Designing a nanobody against MprA

The site on the response regulator MprA from Calidithermus poses a mixed chemical problem. A helix displays hydrophobic I13 and F16 among small serines and the charged R18 and R19, with acidic E10 and a K102–P103–I104 loop close by. A binder has to cover the nonpolar surface while finding partners for the polar groups around it.

The target, possibly a single domain of the protein: MALILVVDDEASIRSFLRRTLSLYGHEVMVGETGLQAVEITAERCPDLMILDYNLPGLDGLEVLEAVARRCPSHKVLMLTGREDHEVEDRAVALGVGAFVQKPIDLNRLIALVDALLESP

The starting nanobody: QVQLVESGGGLVQSGDSLRLSCTASGRTSGIFLMGWYRQAPGKRRELVADIDIFGSPDYADSVKGRFTISRDNTKDTVYLQMNSLKPEDTAVYYCNAFDPLRFRDYWGKGTQVTVSS

The two are predicted to dock like this:
Amino acid sequence: MALILVVDDEASIRSFLRRTLSLYGHEVMVGETGLQAVEITAERCPDLMILDYNLPGLDGLEVLEAVARRCPSHKVLMLTGREDHEVEDRAVALGVGAFVQKPIDLNRLIALVDALLESP
Amino acid sequence: QVQLVESGGGLVQSGDSLRLSCTASGRTSGIFLMGWYRQAPGKRRELVADIDIFGSPDYADSVKGRFTISRDNTKDTVYLQMNSLKPEDTAVYYCNAFDPLRFRDYWGKGTQVTVSS
């Protein structure tokens, strides 16, 4: 139904999200670094990017800014391993659709993905 | 707490087979993925294969057709059958389990696989 890019440096999280989102009918691309996310989006803009903040090289905020310029219609769900008010404020200023701390319940994750994909 | 114990590694010749096994113990409810990663000297740890609780496997391109992953949920055990081994398969193989409710990885201590030409 939608094209989703998952960017996370933990392979198990990428595999889990790829498998789960594919079961819900989405096409899923994966990246393990911030640079890979920028490179992937240079070829194809996703409808939604699920983006980890802690990435090697470019961090999640740097990726968010770079991709937003190139793919202005995409939505972003940012995941983080810890709550960081300054990171959240910066992400909101850059237009992130949702900012969520790990761990997140699977049902909540899917509902949030659906809401972001359906929003104008 | 989840503990993972691997077995089955060793030294073999090119073309040989090995079977790895890994058993999870402790708080194993909620484990969705089990799988195998490998790390050769000087290289990053890479996914070899994983398998979900429904028995659906996924493989790295470099091992497709040669390796088979399987899982016994009644024993919390994952197996990796490695056929047609090549020297480039030489690495420490690590068992992994992933709990999506906690976004938590668990890792084994690893088992050495060495493939001589």

Numbering runs sequentially along each chain, with no antibody scheme. Initially the nanobody's CDR1 lies against the target's F16, CDR2 faces its arginines, and CDR3 reaches from its S12 to the loop. Each candidate is made from the baseline, the leading design at that point, and compared with it. All structures and binding effects here are computed, and would take experiments to confirm.

1. D52E and D105N alter two binder aspartates: D52 in CDR2 forms a salt bridge with target R19, and D105 in CDR3 hydrogen-bonds to target S12 near the like-charged E10. Predicted affinity falls, and the baseline stands. The candidate cannot be placed reliably, so we cannot tell whether the longer acid or the lost charge is responsible.

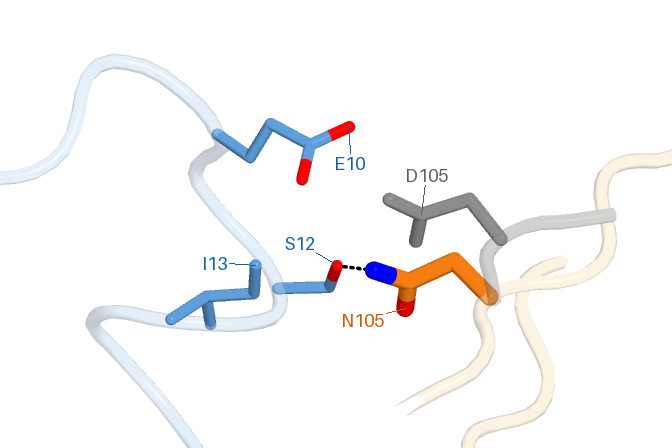
D105N near target E10, S12 and I13, with the old side chain gray, the new one orange and target residues blue. The close-ups each come from a single predicted structure, whose polar contacts are dashed; the discussion ignores those that don't recur across predictions.

2. D58N neutralizes the CDR2 partner of target R18, while N96T changes a CDR3 residue that only grazes target S12. This is expected to be a weaker binder and is set aside. Its orientation is uncertain; losing the salt bridge is a plausible cause, though N96T may contribute.

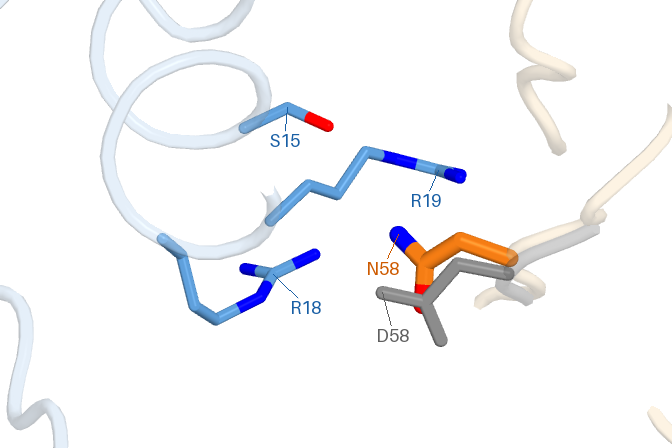
D58N with target S15, R18 and R19.

3. L33E and P57D introduce two acids. L33 in CDR1 nestles against target S15, F16 and R19, whereas P57 in CDR2 just brushes R19. The pair is predicted to destabilize the complex severely and is dropped. No dependable binding mode emerges, but burying a carboxylate beside F16 would probably be costly even with an arginine nearby.

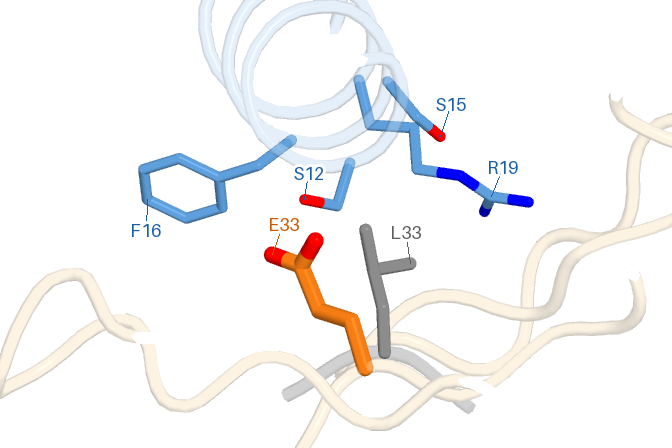
L33E, with the variant laid onto the earlier design's pose, beside target S12, S15, F16 and R19.

4. P100L and F103E both lie in CDR3, where the proline rests on target F16 and the phenylalanine contacts target I13 and the K102–I104 loop. Predicted affinity drops, leaving the baseline unchanged. The model settles on no clear arrangement. I suspect the exchange of a ring for a charge on a largely nonpolar patch, although the leucine is not tested separately.

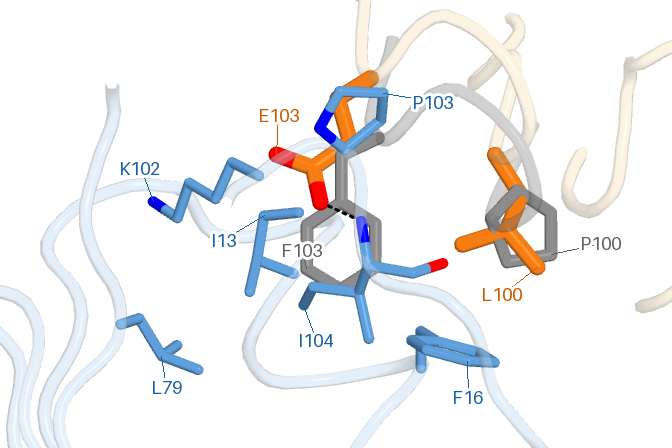
F103E and P100L with target I13, F16, L79, K102, P103 and I104.

5. F103W enlarges the ring lying against target I13 and the loop, and D105E lengthens the acid bonded to target S12. Together they are predicted to stabilize the complex, and both enter the baseline. The tryptophan keeps the phenylalanine's partners. The glutamate retains the S12 bond and also reaches the backbone of target A11 and S12, despite lying against E10. Either the broader ring or the added hydrogen bonding could account for the gain.

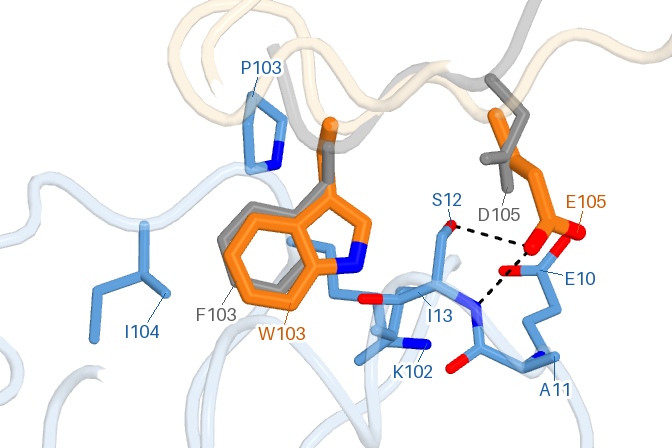
F103W and D105E with target E10, A11, S12, I13, K102, P103 and I104.

6. R102T replaces a CDR3 arginine that makes only glancing contact with target P103. The candidate is expected to be a stronger binder and becomes the baseline. Threonine is just as peripheral, but binder W103 now reaches target L17 and L79, and binder N96 hydrogen-bonds to target S12. The benefit thus looks indirect: a smaller, uncharged neighbor may let CDR3 seat more deeply.

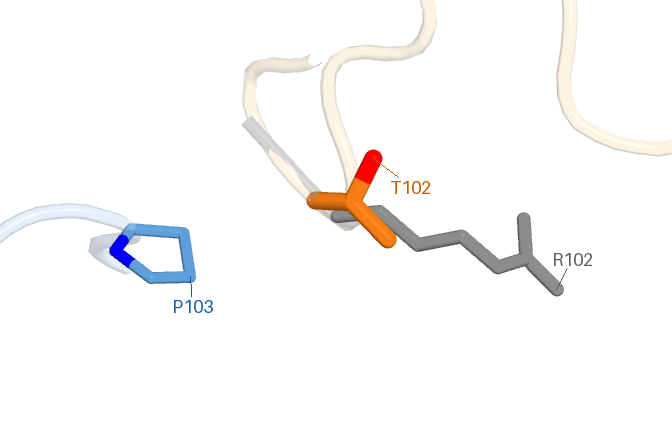
R102T beside target P103.

7. I51Q and D52Q put two amides into CDR2, replacing an isoleucine at the fringe of target R19 and an aspartate salt-bridged to it. Predicted affinity falls sharply, and neither is kept. Q51 makes no lasting contact and Q52 merely skims R19. Binder D58 picks up that arginine, but binder L33 loses S15 and R19, and binder D50 loses its backbone hydrogen bond with R19. Removing one acid may unsettle the whole network around the arginine.

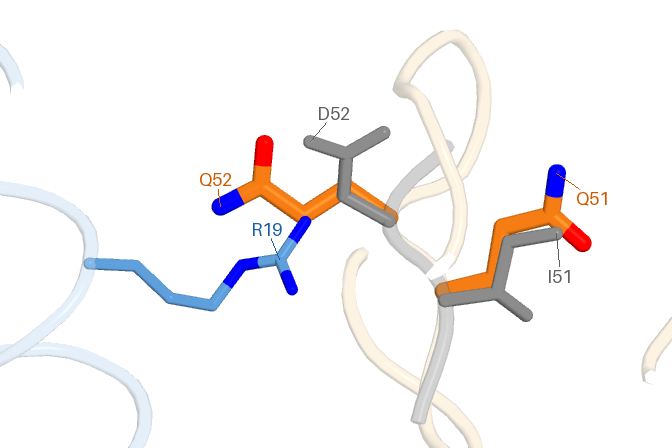
D52Q and I51Q beside target R19.

8. L101G removes a CDR3 side chain that scarcely meets target P103. Predicted affinity is essentially unchanged, so the baseline keeps its leucine. Glycine stays marginal, and a new hydrogen bond from binder W103 to the backbone of target I104 brings no net benefit. The leucine apparently contributes little.

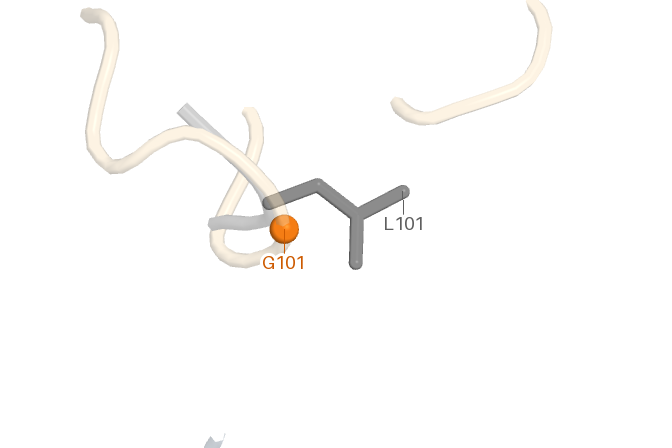
L101G, with no target residue close enough to be drawn.

9. P100G removes the proline against target F16, and W103F shrinks the ring spanning target I13, L17, L79 and the loop. We expect a weaker binder, and the baseline holds. Glycine hardly reaches F16; phenylalanine gains it but gives up L17, L79 and I104. Binder E105 also loses its bond to the S12 backbone, and binder W107 leaves target A11. A more flexible loop with a smaller anchor may sit less securely.

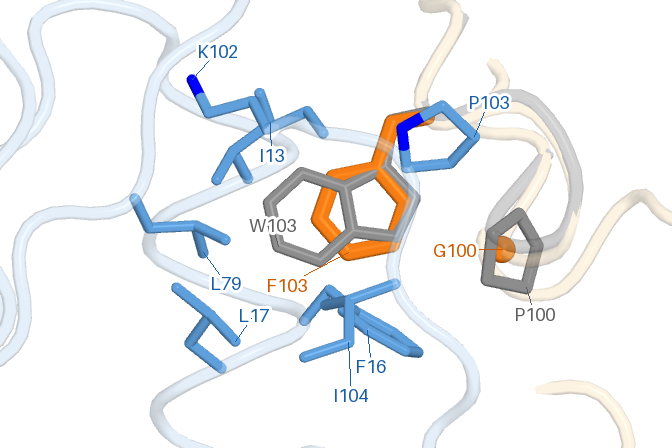
W103F and P100G with target I13, F16, L17, L79, K102, P103 and I104.

10. L33S and F98Y add hydroxyls at the center of the interface, where binder L33 covers target S15, F16 and R19, and F98 in CDR3 covers target S12, I13 and F16. The predicted destabilization is large, and the pair is discarded. Without a trustworthy structure, I can only suggest that serine leaves a gap or that the tyrosine hydroxyl lacks room.

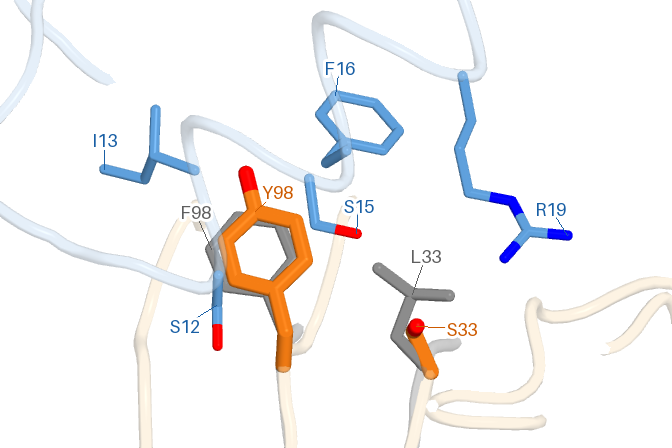
F98Y and L33S with target S12, I13, S15, F16 and R19.

11. W103F now comes alone, replacing the tryptophan that touches target I13, L17, L79 and the loop. The candidate is expected to bind about as well as the baseline, which retains tryptophan. Phenylalanine gives up L17 and L79 but holds the rest. Either aromatic seems adequate here, so the loss in candidate 9 probably required the glycine as well.

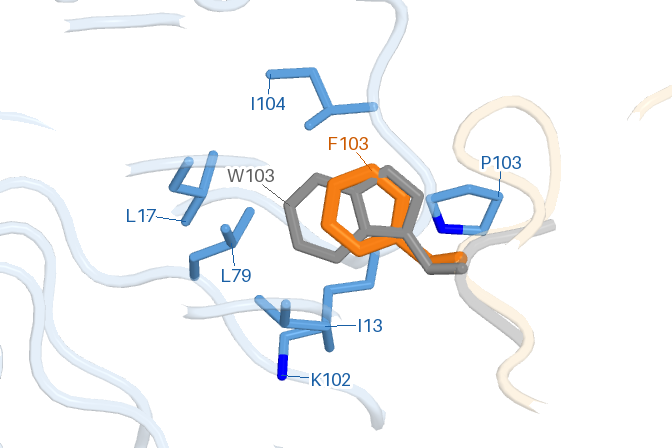
W103F with target I13, L17, L79, K102, P103 and I104.

12. F32L trims a CDR1 residue resting on target F16, and I51S changes the binder residue at the edge of target R19. Predicted affinity holds level, and neither is carried forward. Leucine still meets F16, serine remains peripheral, and binder W103 gains contact with F16. Position 32 may need only a reasonably large hydrophobe.

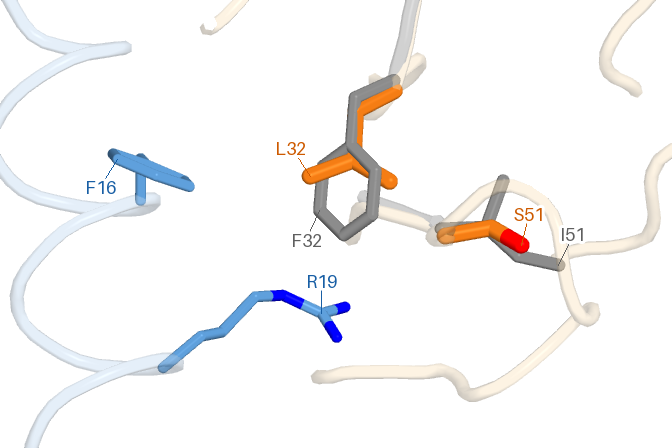
F32L and I51S with target F16 and R19.

13. P100G again removes the proline on target F16, this time with R104E, a charge reversal at a CDR3 position with no persistent target contact. Predicted affinity rises, and both join the baseline. Glycine largely withdraws from F16 while binder W103 takes it up. Binder D52 lies closer against target R19, though binder W107 leaves A11. E104 still makes no stable contact, so any contribution is presumably through overall charge or loop shape. Unlike in candidate 9, the glycine has a tryptophan nearby, which may compensate for the missing proline.

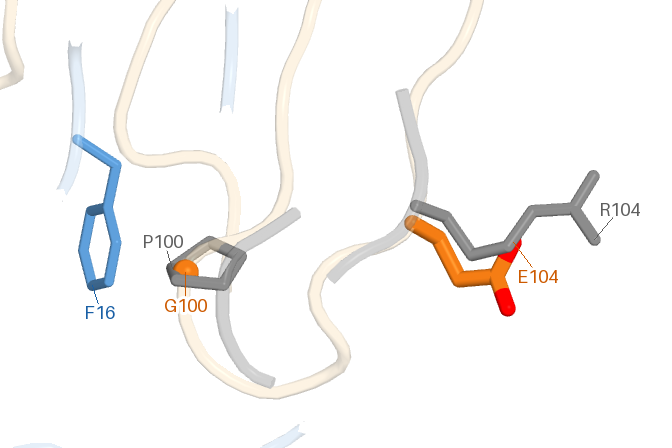
P100G and R104E with target F16.

14. I51M changes the CDR2 residue bordering target R19, and E105D shortens the acid that lies against target S12 and hydrogen-bonds to it. The combination is predicted to stabilize the complex and is adopted. Methionine remains marginal, aspartate keeps the S12 bond and the proximity to target E10, and binder N96 loses its bond to S12. These contacts do not explain the gain, but glutamate is evidently not essential.

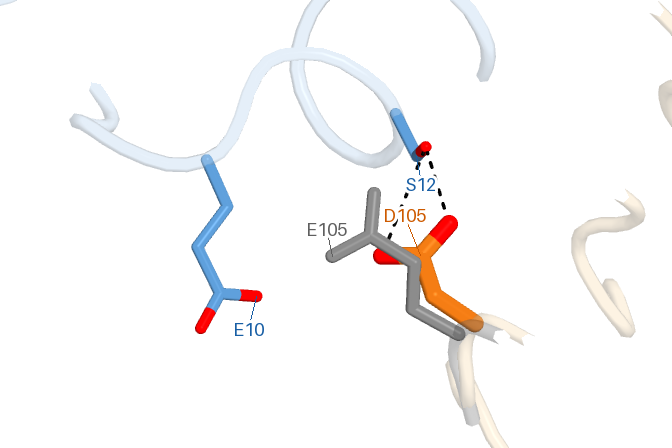
E105D with target E10 and S12.

15. G30S alters a CDR1 position with no regular target partner, and D58E extends the acid paired with target R18. There is no appreciable change in predicted affinity, so the baseline stays. Serine remains out of contact, while glutamate preserves the salt bridge and also leans on target R19. Charge appears to matter more than length at 58.

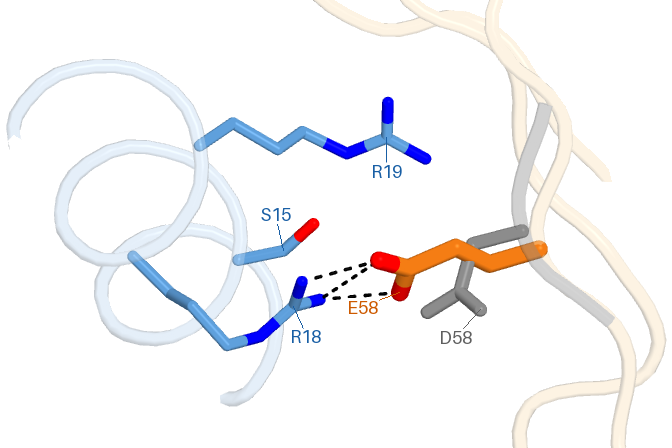
D58E with target S15, R18 and R19.

16. L33F and L101F enlarge two binder leucines, the first set against target S15, F16 and R19, the second just within reach of target P103. The candidate is expected to be a weaker binder and is not retained. F33 trades R19 for target S12, and F101 stays peripheral. Binder F32 loses R19, framework Y37 loses target A11, and binder D50 loses its hydrogen bond to S15, suggesting that the bulk pushes the surfaces apart.

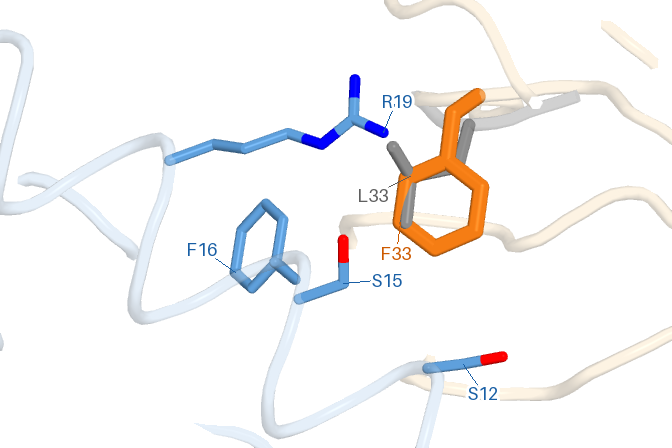
L33F with target S12, S15, F16 and R19.

17. L33F by itself replaces the leucine lying against target S15, F16 and R19. Again predicted affinity falls, and the leucine stays. The ring keeps these partners, yet binder Y37 and D50 once more lose target A11 and S15 respectively. This mutation is enough to cause a loss, probably because the space is too tight for phenylalanine.

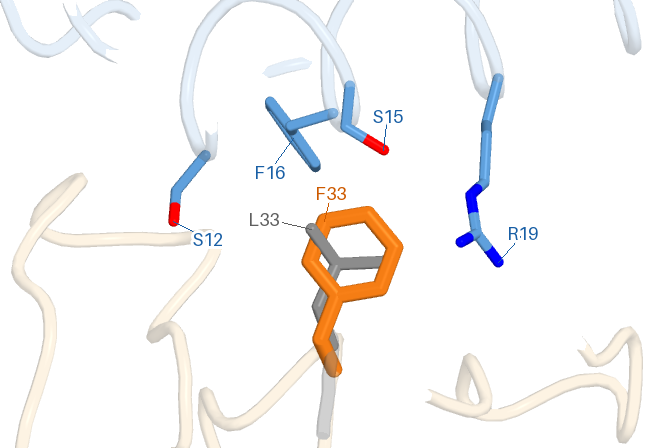
L33F, as a single mutation, with target S12, S15, F16 and R19.

18. L33T shortens that same leucine, and D50F replaces the CDR2 aspartate that hydrogen-bonds to target S15 and forms a salt bridge with R19. A much weaker binder is expected, and the baseline is kept. Threonine only skims target S12 and S15, while phenylalanine lies on A11 and S15 without engaging R19. Binder D52 and S56 loosen their hold on R19, and Y37 leaves A11. The pair likely sacrifices both cover for F16 and charge pairing with R19.

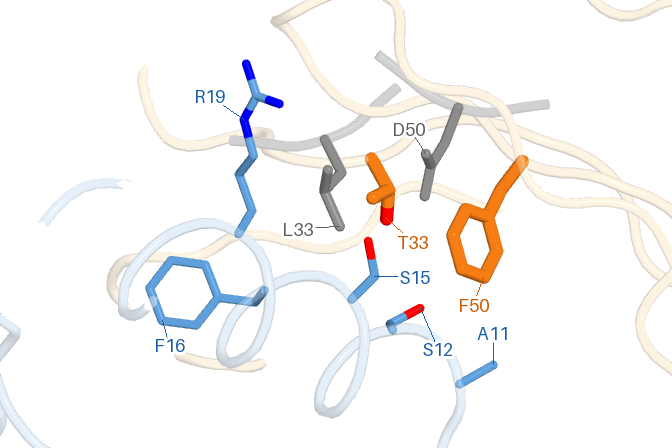
L33T and D50F with target A11, S12, S15, F16 and R19.

19. D58Q neutralizes the binder's partner for target R18, and F98Q replaces the ring over target S12, I13 and F16. The mutations are predicted to destabilize the complex greatly and are rejected. No reliable geometry is available, but a lost salt bridge and a polar amide on the hydrophobic patch could each be damaging.

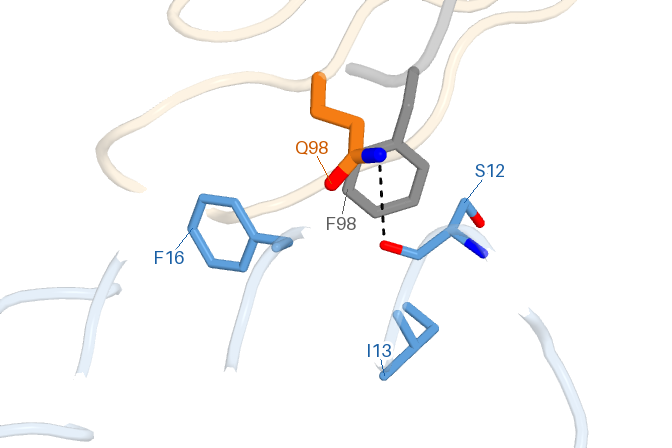
F98Q with target S12, I13 and F16.

The best design overall is candidate 14, expected to be a much stronger binder than the start, with a confidently modelled interface. It carries I51M, P100G, R102T, F103W and R104E, with position 105 back at aspartate.

Its sequence: QVQLVESGGGLVQSGDSLRLSCTASGRTSGIFLMGWYRQAPGKRRELVADMDIFGSPDYADSVKGRFTISRDNTKDTVYLQMNSLKPEDTAVYYCNAFDGLTWEDYWGKGTQVTVSS

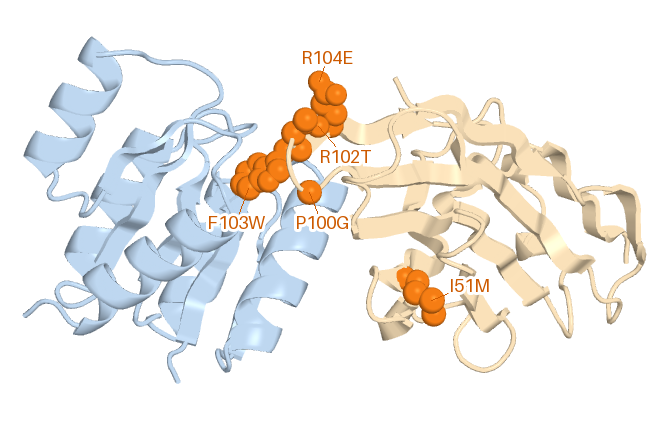
The whole final complex, with the target pale blue, the binder pale orange and side chains that differ from the start as orange spheres.

The predictions favor a close-fitting hydrophobic center around target I13 and F16. On the binder, that means leucine at 33, phenylalanine at 98 and an aromatic at 103, where tryptophan also reaches target L17 and L79, although phenylalanine did comparably in an earlier baseline. Binder position 32 appears to accept phenylalanine or leucine, and binder F54 extends the modelled contact to target L23.

Around that center, the predictions favor acids: binder D50 and D52 for target R19, aspartate or glutamate at 58 for target R18, and either acid at 105 to hydrogen-bond with target S12. At the edge of CDR3 they prefer threonine to arginine at 102, and support G100 with E104 when W103 is present. They argue against extra bulk at 33, polar replacements at 33, 98 or 103, and removing the acids that face the arginines. Of these warnings, only the one about bulk rests on an isolated mutation; the others are inferred from pairs.